Side-chain requirements of a minibinder directed at a DUF3828 protein

The target was a DUF3828 domain-containing protein from Schinkia azotoformans, with the sequence: MSPEKVVTEYFENLIQTKQPDWSYFAKGPNFIMKKLYTAGAKYFEKFIGAQLLTENENKAVVLYAITNTKGEIHRFACTLKKVDGEWKIKTFDNYDIG

The starting design was a 92-residue minibinder: MTKKERDKAIEELFKLLVMGINIGASKKDLKNVAKVLLRMAENGKEKFKEKLKKILSKFKKKNEFSEILIEVAKELGKKDLLKIIKEVKKES

The two are predicted to dock like this:
Amino acid sequence: MSPEKVVTEYFENLIQTKQPDWSYFAKGPNFIMKKLYTAGAKYFEKFIGAQLLTENENKAVVLYAITNTKGEIHRFACTLKKVDGEWKIKTFDNYDIG
Amino acid sequence: MTKKERDKAIEELFKLLVMGINIGASKKDLKNVAKVLLRMAENGKEKFKEKLKKILSKFKKKNEFSEILIEVAKELGKKDLLKIIKEVKKES
Repeated sequence: MSPEKVVTEYFENLIQTKQPDWSYFAKGPNFIMKKLYTAGAKYFEKFIGAQLLTENENKAVVLYAITNTKGEIHRFACTLKKVDGEWKIKTFDNYDIG
Repeated sequence: MTKKERDKAIEELFKLLVMGINIGASKKDLKNVAKVLLRMAENGKEKFKEKLKKILSKFKKKNEFSEILIEVAKELGKKDLLKIIKEVKKES
């Protein structure tokens, strides 16, 4: 499954269920971080799309766009790594991506 | 928790707070993230100061970011962290 499809599935499920699916993560967040990610789920209203920015053997960066609950479009980055041949989410980078 | 694990947690919490501000999260939810960040930073002040400098030099909404941290640092009584936040804000 491609890195952009992993990100797409993660967010579409998050928006529908309001629950992060931790199986998409390379390393499951600790209990506190899980609580904070879960509390944040309600701010995502629509997933617009994902675009692969870079990819090498073990790392991918995916740009994605969402609409918040106020209808505003926001663009972020997601860094993925390969775990046992599968792309998994490593971190979300929300700093100033063009 | 190792120093490496704490520093990484501080970094991830900064990222989450920035994301929360950008997507328009409620003040309550932003303050909850800030509380976790400041509690984690109590034993990682070097990393906290480093990341705060980077954010306040680049983030368009840096005033909102710093005000949330100041408010929560006061509420938690974290005087050393409050001093660091005010110092970095002056420099930015």

The site combined a helical surface of the target, bearing Ile32, Met33, Leu36, Tyr37 and Tyr43, with the loop residue Phe44 and strands bearing His74, Phe76 and Thr91. The binder's first helix laid Leu13, Leu16, Met19 and Ile23 across this largely hydrophobic surface, while the following loop and second helix met the helical side.

All structures and binding outcomes described here were computed predictions, not measurements. Each variant was made from, and compared with, the best design available at that point, termed the parent sequence.

With Lys15Asn in place, predicted binding was far weaker than for the parent sequence. This first-helix position exchanged a backbone hydrogen bond to target Asn94 for hydrogen bonding and packing with Asp93. The binder also shifted, parting its Glu12 from target Thr91 and its Ile23 from target Asn68 and His74. The short amide may have engaged its new partner at the expense of the helix's overall placement.

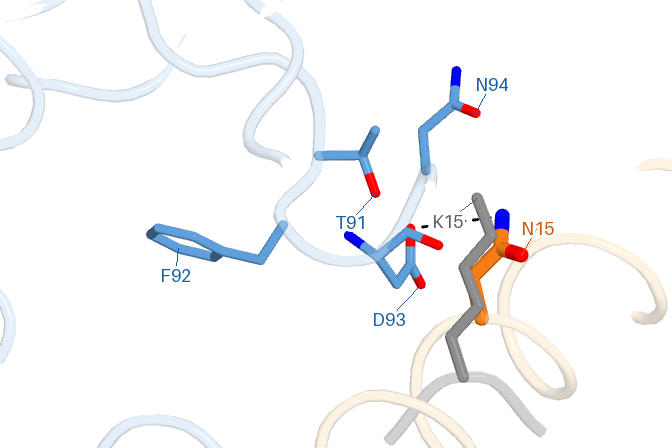
Lys15Asn, with the old side chain in gray, the new one in orange, and target Thr91, Phe92, Asp93 and Asn94 in blue. Here and below, any dashes link polar atoms that lie close in one sampled model; the text follows the consensus of the predictions, so the two can differ.

When Met19Ile and Ile23Glu were made together, modelled binding fell sharply. In the parent, both first-helix residues lay against target Phe76, and Ile23 also met target Tyr43, Phe44 and His74. The variant could not be placed reliably on the target. A carboxylate would plausibly be costly among these aromatic rings, although the branched isoleucine at position 19 may have contributed.

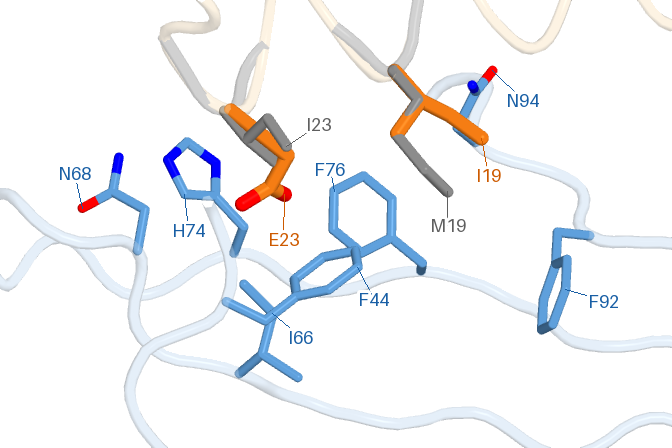
Met19Ile and Ile23Glu, superimposed on the parent's pose, near target Phe44, Asn68, His74 and Phe76.

The binder bearing Phe59Met outperformed the parent sequence in the prediction and replaced it. The phenylalanine, in a binder loop, had made no consistent contact with the target, whereas methionine grazed target Ile97. A flexible nonpolar chain may reach this residue more easily than a rigid ring, but so light a contact explains the gain only in part.

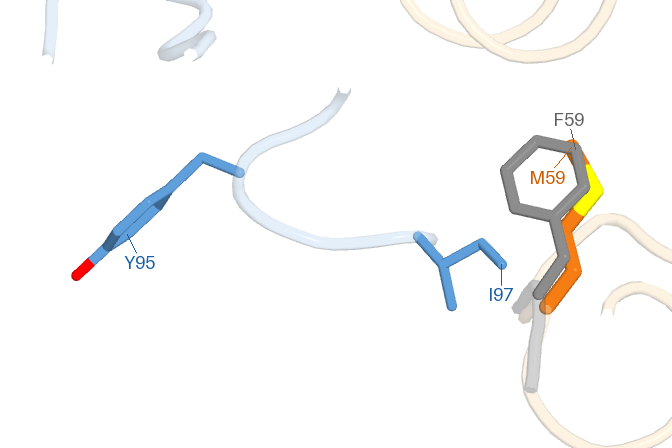
Phe59Met beside target Tyr95 and Ile97.

Applied to this new parent, Gly20Phe was predicted to benefit binding, and it was carried forward. Glycine had offered no stable contact from the first helix, but the ring settled against target Gly40, where the lack of a side chain presumably left room for it. Binder Met19 gained contact with target Phe44, while binder Ile23 lost target Phe76. Replacing glycine may also have steadied the helix.

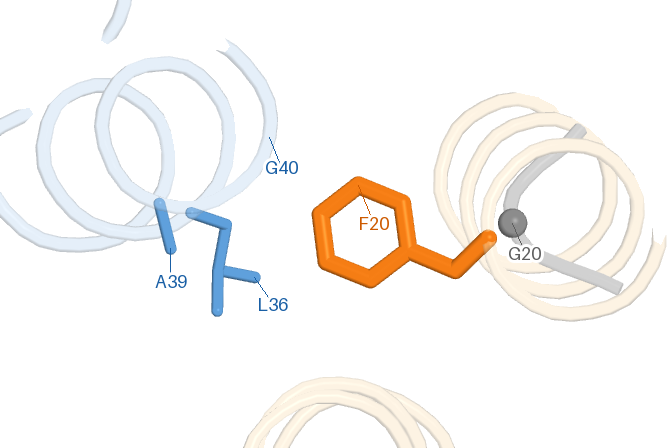
Gly20Phe with target Leu36, Ala39 and Gly40.

Val36Ile appeared detrimental to computed binding. Both side chains rested on target Ile32 and Leu36 from the second helix. Elsewhere, binder Val33 lost target Leu36, and binder Ile23 traded target His74 for Phe76. The extra methyl group found no new partner and may have disturbed the neighbouring packing.

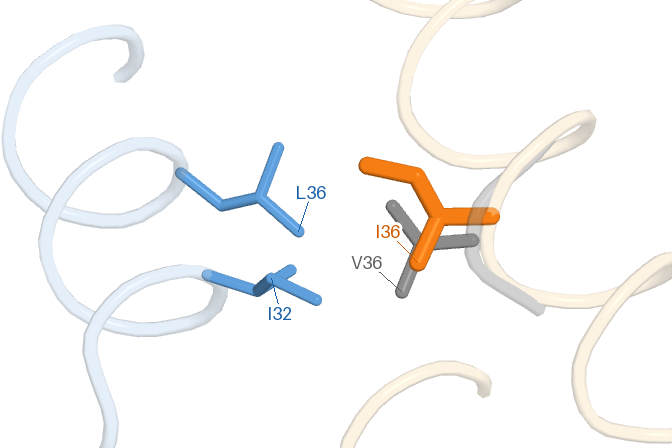
Val36Ile opposite target Ile32 and Leu36.

With Gly24Asp in place, binding was predicted to be weaker than for the parent sequence. The loop glycine had only brushed target Tyr43 and Lys70, and aspartate formed a salt bridge with that lysine. However, the adjacent binder Ile23 lost its backbone hydrogen bond to target Asn68 and its packing on His74. Glycine may permit a turn at the end of the helix that is worth more than the added charge pair.

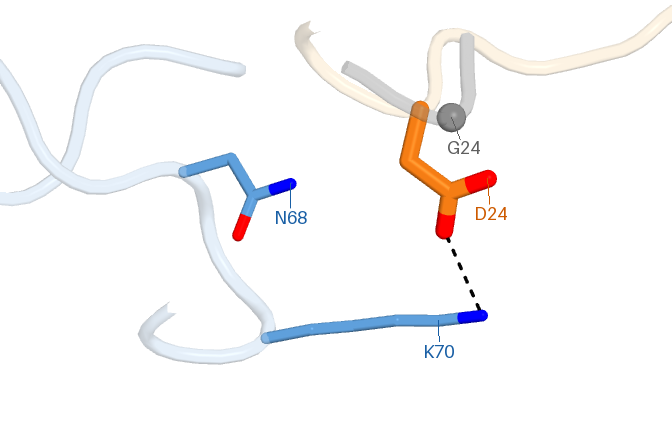
Gly24Asp near target Asn68 and Lys70.

Introducing Ala25Met lowered the expected binding. This loop position lay against target Tyr43 before and after the mutation. The first helix gained contacts with target Leu36, Phe76 and Phe92, but binder Glu12 lost its hydrogen bond to target Thr91, and binder Ile23 and Asp29 no longer packed against target His74 and Tyr43, respectively. The longer side chain seems to have forced an unfavourable rearrangement.

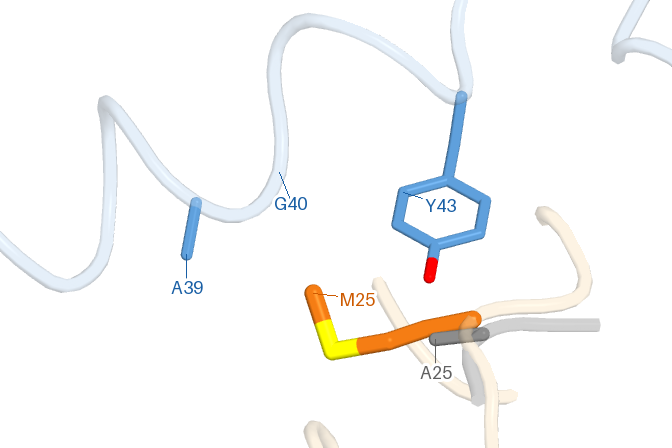
Ala25Met alongside target Ala39, Gly40 and Tyr43.

The binder bearing Met19Phe and Phe20Met was predicted to underperform the parent sequence by a wide margin. In the parent, Met19 had contacted target Phe44 and Phe76, and Phe20 had covered target Gly40. Exchanging them left no dependable binding arrangement. Because the composition was unchanged, the placement of each shape probably mattered more than total hydrophobicity, though neither mutation could be blamed individually.

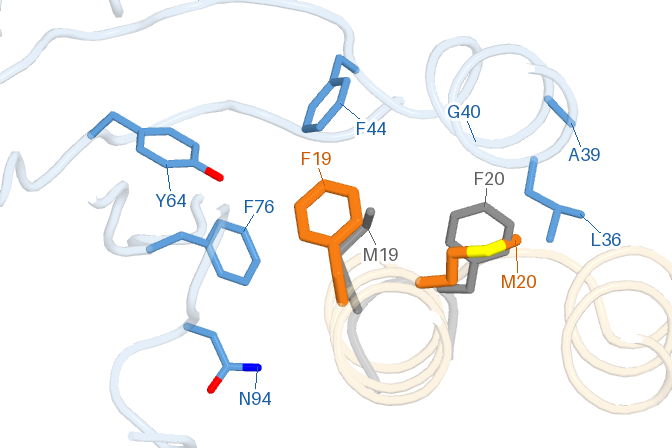
Met19Phe and Phe20Met with target Leu36, Gly40, Phe44 and Phe76.

Applied together, Ala9Glu and Asn22Ile were predicted to improve binding, and this variant became the parent sequence. Early in the first helix, Glu9 formed a hydrogen bond to target Asn30 where alanine had lacked a lasting partner. Ile22 preserved the backbone hydrogen bond to target His74 and added packing against His74, Phe76 and Ile97, surroundings that suit a nonpolar side chain. Binder Lys15 also gained hydrogen bonds to target Thr91 and the Phe92 backbone, and binder Ile23 regained target Phe76. Either mutation, or both, could account for the improvement.

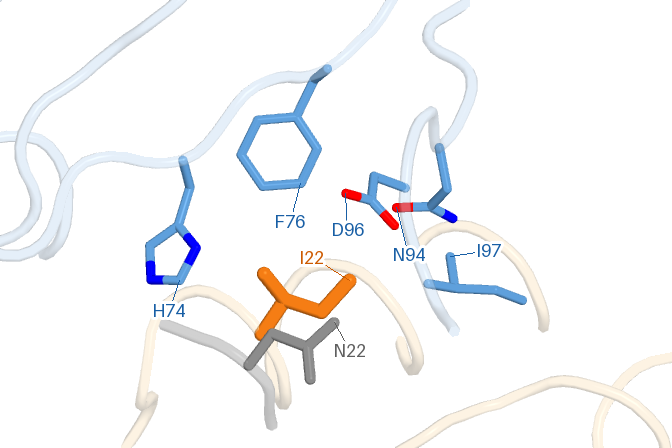
Asn22Ile among target His74, Phe76 and Ile97.

Asp29Leu, combined with the reversion Met59Phe, appeared inconsequential for predicted binding, and the pair was not retained. In the second helix, leucine gave up a salt bridge to target Lys42 and a hydrogen bond to Tyr43, but packed against Ala39 and Tyr43. Either residue at binder position 59 now contacted target Ile97. Nonpolar packing may have substituted for the polar bonds, or the two mutations may have offset each other.

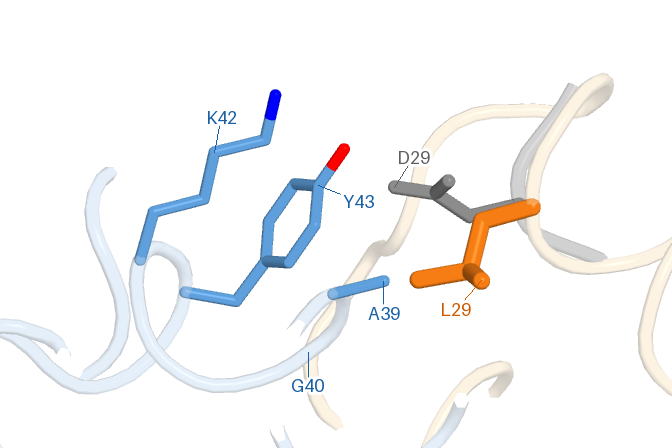
Asp29Leu beside target Ala39, Lys42 and Tyr43.

With Ile22Leu and Lys60Arg in place, modelled binding was about the same as for the parent sequence, which was kept. Leucine retained the backbone bond to target His74 and contact with Ile97, but lost the packing against His74 and Phe76. In the binder loop, arginine added hydrogen bonds to the backbone of target Asp96, Ile97 and Gly98. A loss at one position may have balanced a gain at the other.

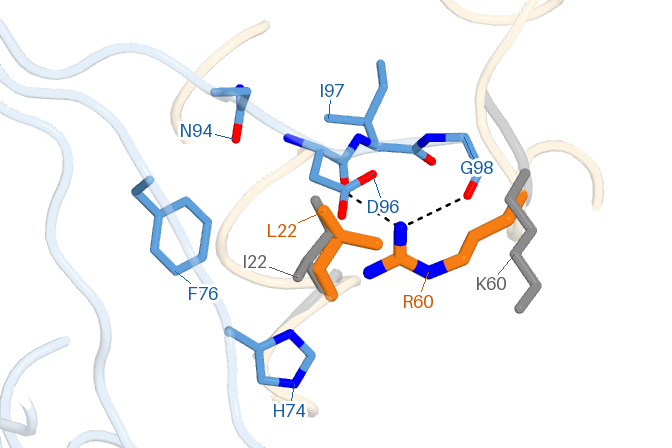
Ile22Leu and Lys60Arg with target His74, Phe76, Asp96, Ile97 and Gly98.

When Met19Ser and Asp29Gln were introduced, predicted binding went down. Serine still touched target Phe76 but no longer reached Phe44, while glutamine stayed against target Tyr43 without the aspartate's hydrogen bond or salt bridge. Binder Lys15 also lost its bonds to target Thr91 and Phe92. Since the variant containing Asp29Leu had tolerated removal of the charge, a small polar residue at position 19 was the likelier cause, although it was not tested alone.

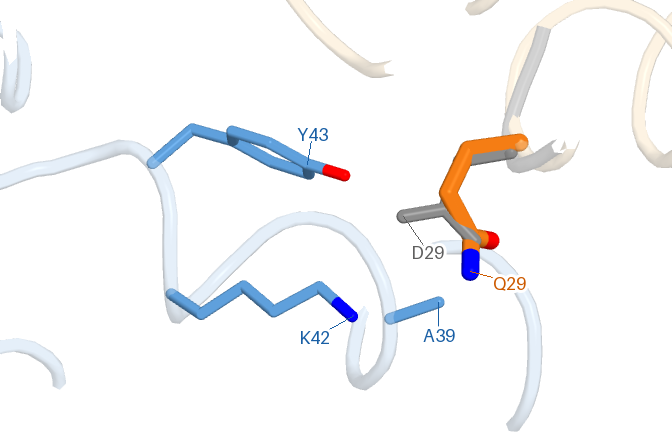
Asp29Gln near target Ala39, Lys42 and Tyr43.

The binder bearing Leu16Gly and Ala25Met fell far short of the parent sequence in computed binding. Leu16 had rested against target Leu36 and Tyr37, whereas glycine scarcely reached Leu36. Met25 contacted target Ala39 as well as Tyr43, and binder Phe20 picked up target Leu36 and Tyr37. Glycine probably removed useful hydrophobic bulk and loosened the first helix, but Ala25Met had been unfavourable by itself in an earlier parent and may have shared in the loss.

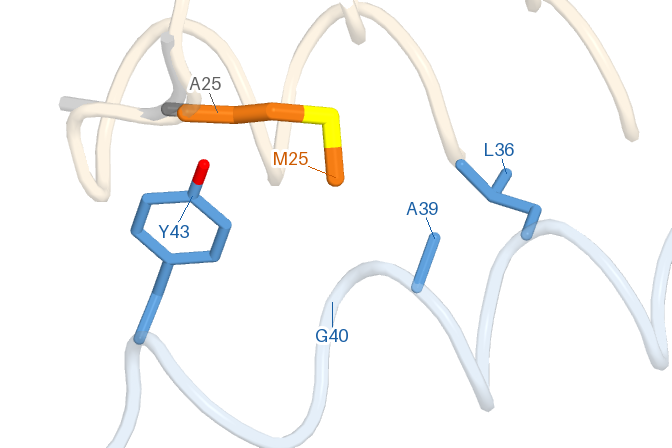
Ala25Met with target Leu36, Ala39, Gly40 and Tyr43.

Applied to the same parent, Glu12Asp was predicted to be neutral and was not adopted. The shorter acid maintained the hydrogen bond from the first helix to target Thr91. Binder Lys15 lost its bonds to target Thr91 and Phe92, while binder Glu9 gained contact with target Met33, suggesting that this polar network could rearrange at little cost.

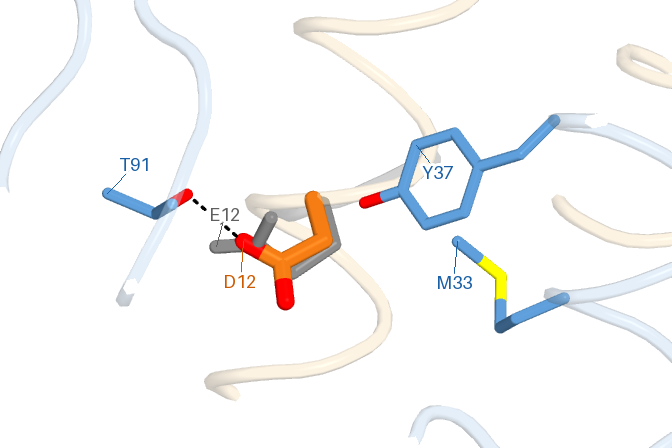
Glu12Asp beside target Met33, Tyr37 and Thr91.

Lys15Ala appeared to make little difference to modelled binding, leaving the parent sequence unchanged. Alanine lost the hydrogen bonds to target Thr91 and Phe92 and the salt bridge to Asp93, and binder Glu12 also released target Thr91. The backbone bond to target Asn94 survived. The lysine side chain thus seemed dispensable, and the earlier Lys15Asn result more likely reflected the displacement that accompanied asparagine.

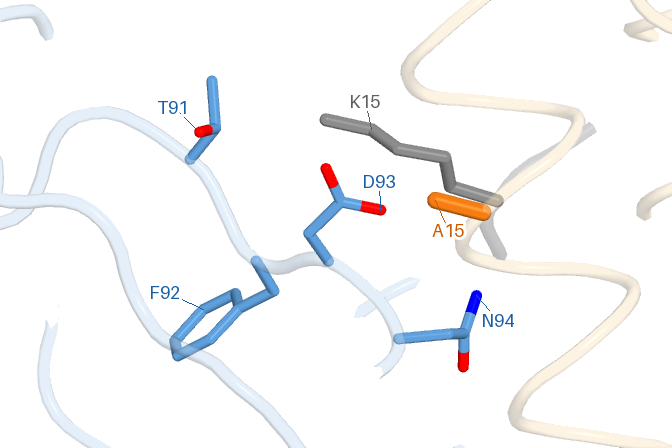
Lys15Ala opposite target Thr91, Phe92, Asp93 and Asn94.

With Val36Ala in place, expected binding was close to that of the parent sequence, which again stood. Alanine made only glancing contact with target Ile32 and Leu36, where valine had packed, and binder Glu9 gained target Met33. Taken with Val36Ile, this suggested that the position accepted a loss of volume more readily than an increase.

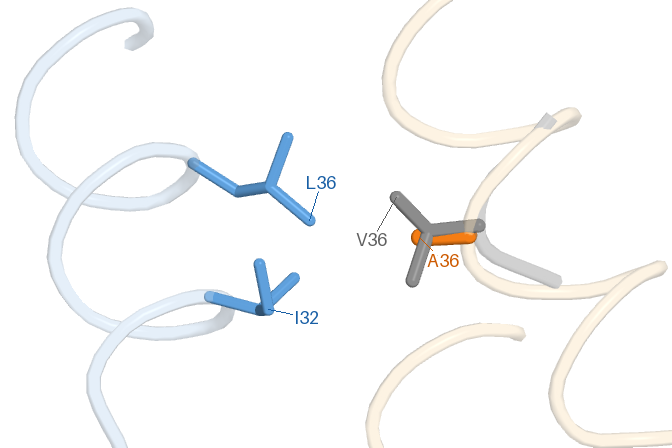
Val36Ala facing target Ile32 and Leu36.

Making Ile23Asp and Val33Ile together caused a steep drop in predicted binding. Aspartate lay against target Asn68 but lost the backbone bond to it, along with the packing on Tyr43, Phe44 and Phe76. In the second helix, Ile33 made poorer contact with target Leu36 than valine had, and binder Met59 and Lys60 lost interactions with target Ile97. As with Ile23Glu, an acid seemed ill suited to the aromatic cluster, although a second mutation again complicated the attribution.

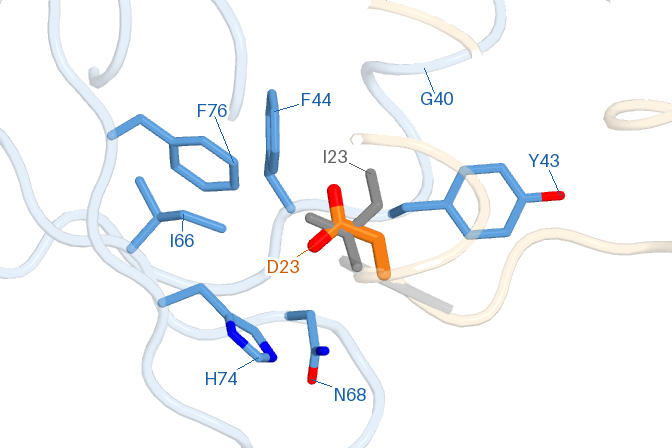
Ile23Asp with target Tyr43, Phe44, Asn68, His74 and Phe76.

The binder bearing Glu12Ser and Lys60Met performed like the parent sequence in the prediction and did not replace it. Serine lost the hydrogen bond to target Thr91 and only skimmed Met33, and binder Lys15 lost its bonds to target Thr91 and Phe92. Met60 gave up contact with target Gly98 but kept the main-chain hydrogen bond with Ile97. That bond involves no side-chain atoms, which may explain the tolerance of lysine, arginine and methionine here.

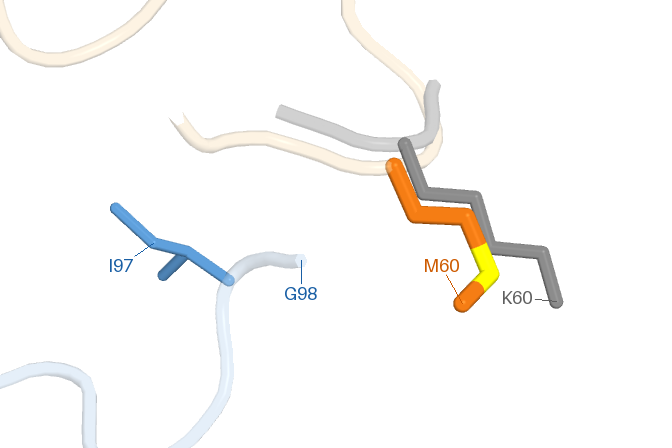
Lys60Met beside target Ile97 and Gly98.

The best design overall carried Ala9Glu, Gly20Phe, Asn22Ile and Phe59Met. It was predicted to bind far better than the starting design, with a confidently modelled interface, and had the sequence: MTKKERDKEIEELFKLLVMFIIIGASKKDLKNVAKVLLRMAENGKEKFKEKLKKILSKMKKKNEFSEILIEVAKELGKKDLLKIIKEVKKES

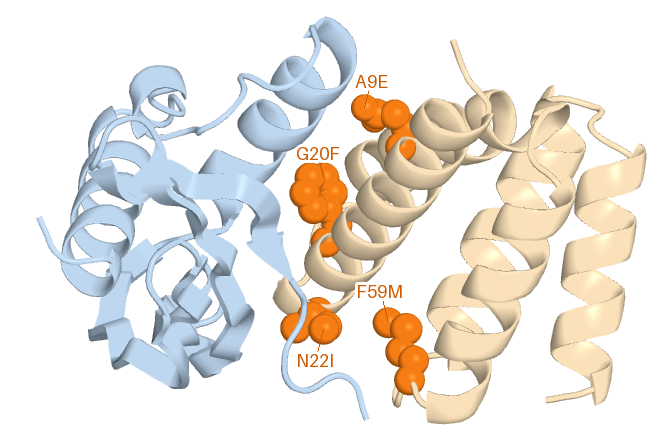
The whole final complex, with the target in pale blue, the binder in pale orange, and side chains that differ from the start as orange spheres.

Taken together, the predictions favoured a binder whose first helix presents a well-fitted hydrophobic face. Leu16 covered target Leu36 and Tyr37, while a flexible Met19 and a branched Ile23 engaged the aromatic cluster around target Phe44 and Phe76. Every variant altering one of these three binder residues fared worse, although each carried a second mutation. Single mutations supported an aromatic ring at position 20, over target Gly40, and methionine at position 59, near target Ile97, though the latter advantage was not evident in a later paired reversion. An aliphatic residue at position 22 and a hydrogen-bonding glutamate at position 9 were favoured as a pair.

The polar side chains at binder positions 12, 15, 29 and 60 appeared more replaceable, whereas backbone hydrogen bonds to target Asn68, His74, Asn94 and Ile97 seemed worth preserving. The predictions favoured keeping Gly24 and Ala25 small and position 36 no larger than valine. They argued against an acid at position 23, asparagine at 15, small residues at 16 or 19, and exchanging the shapes at 19 and 20. A new contact, even a salt bridge, did not ensure better predicted binding when it disturbed the fit of the first helix.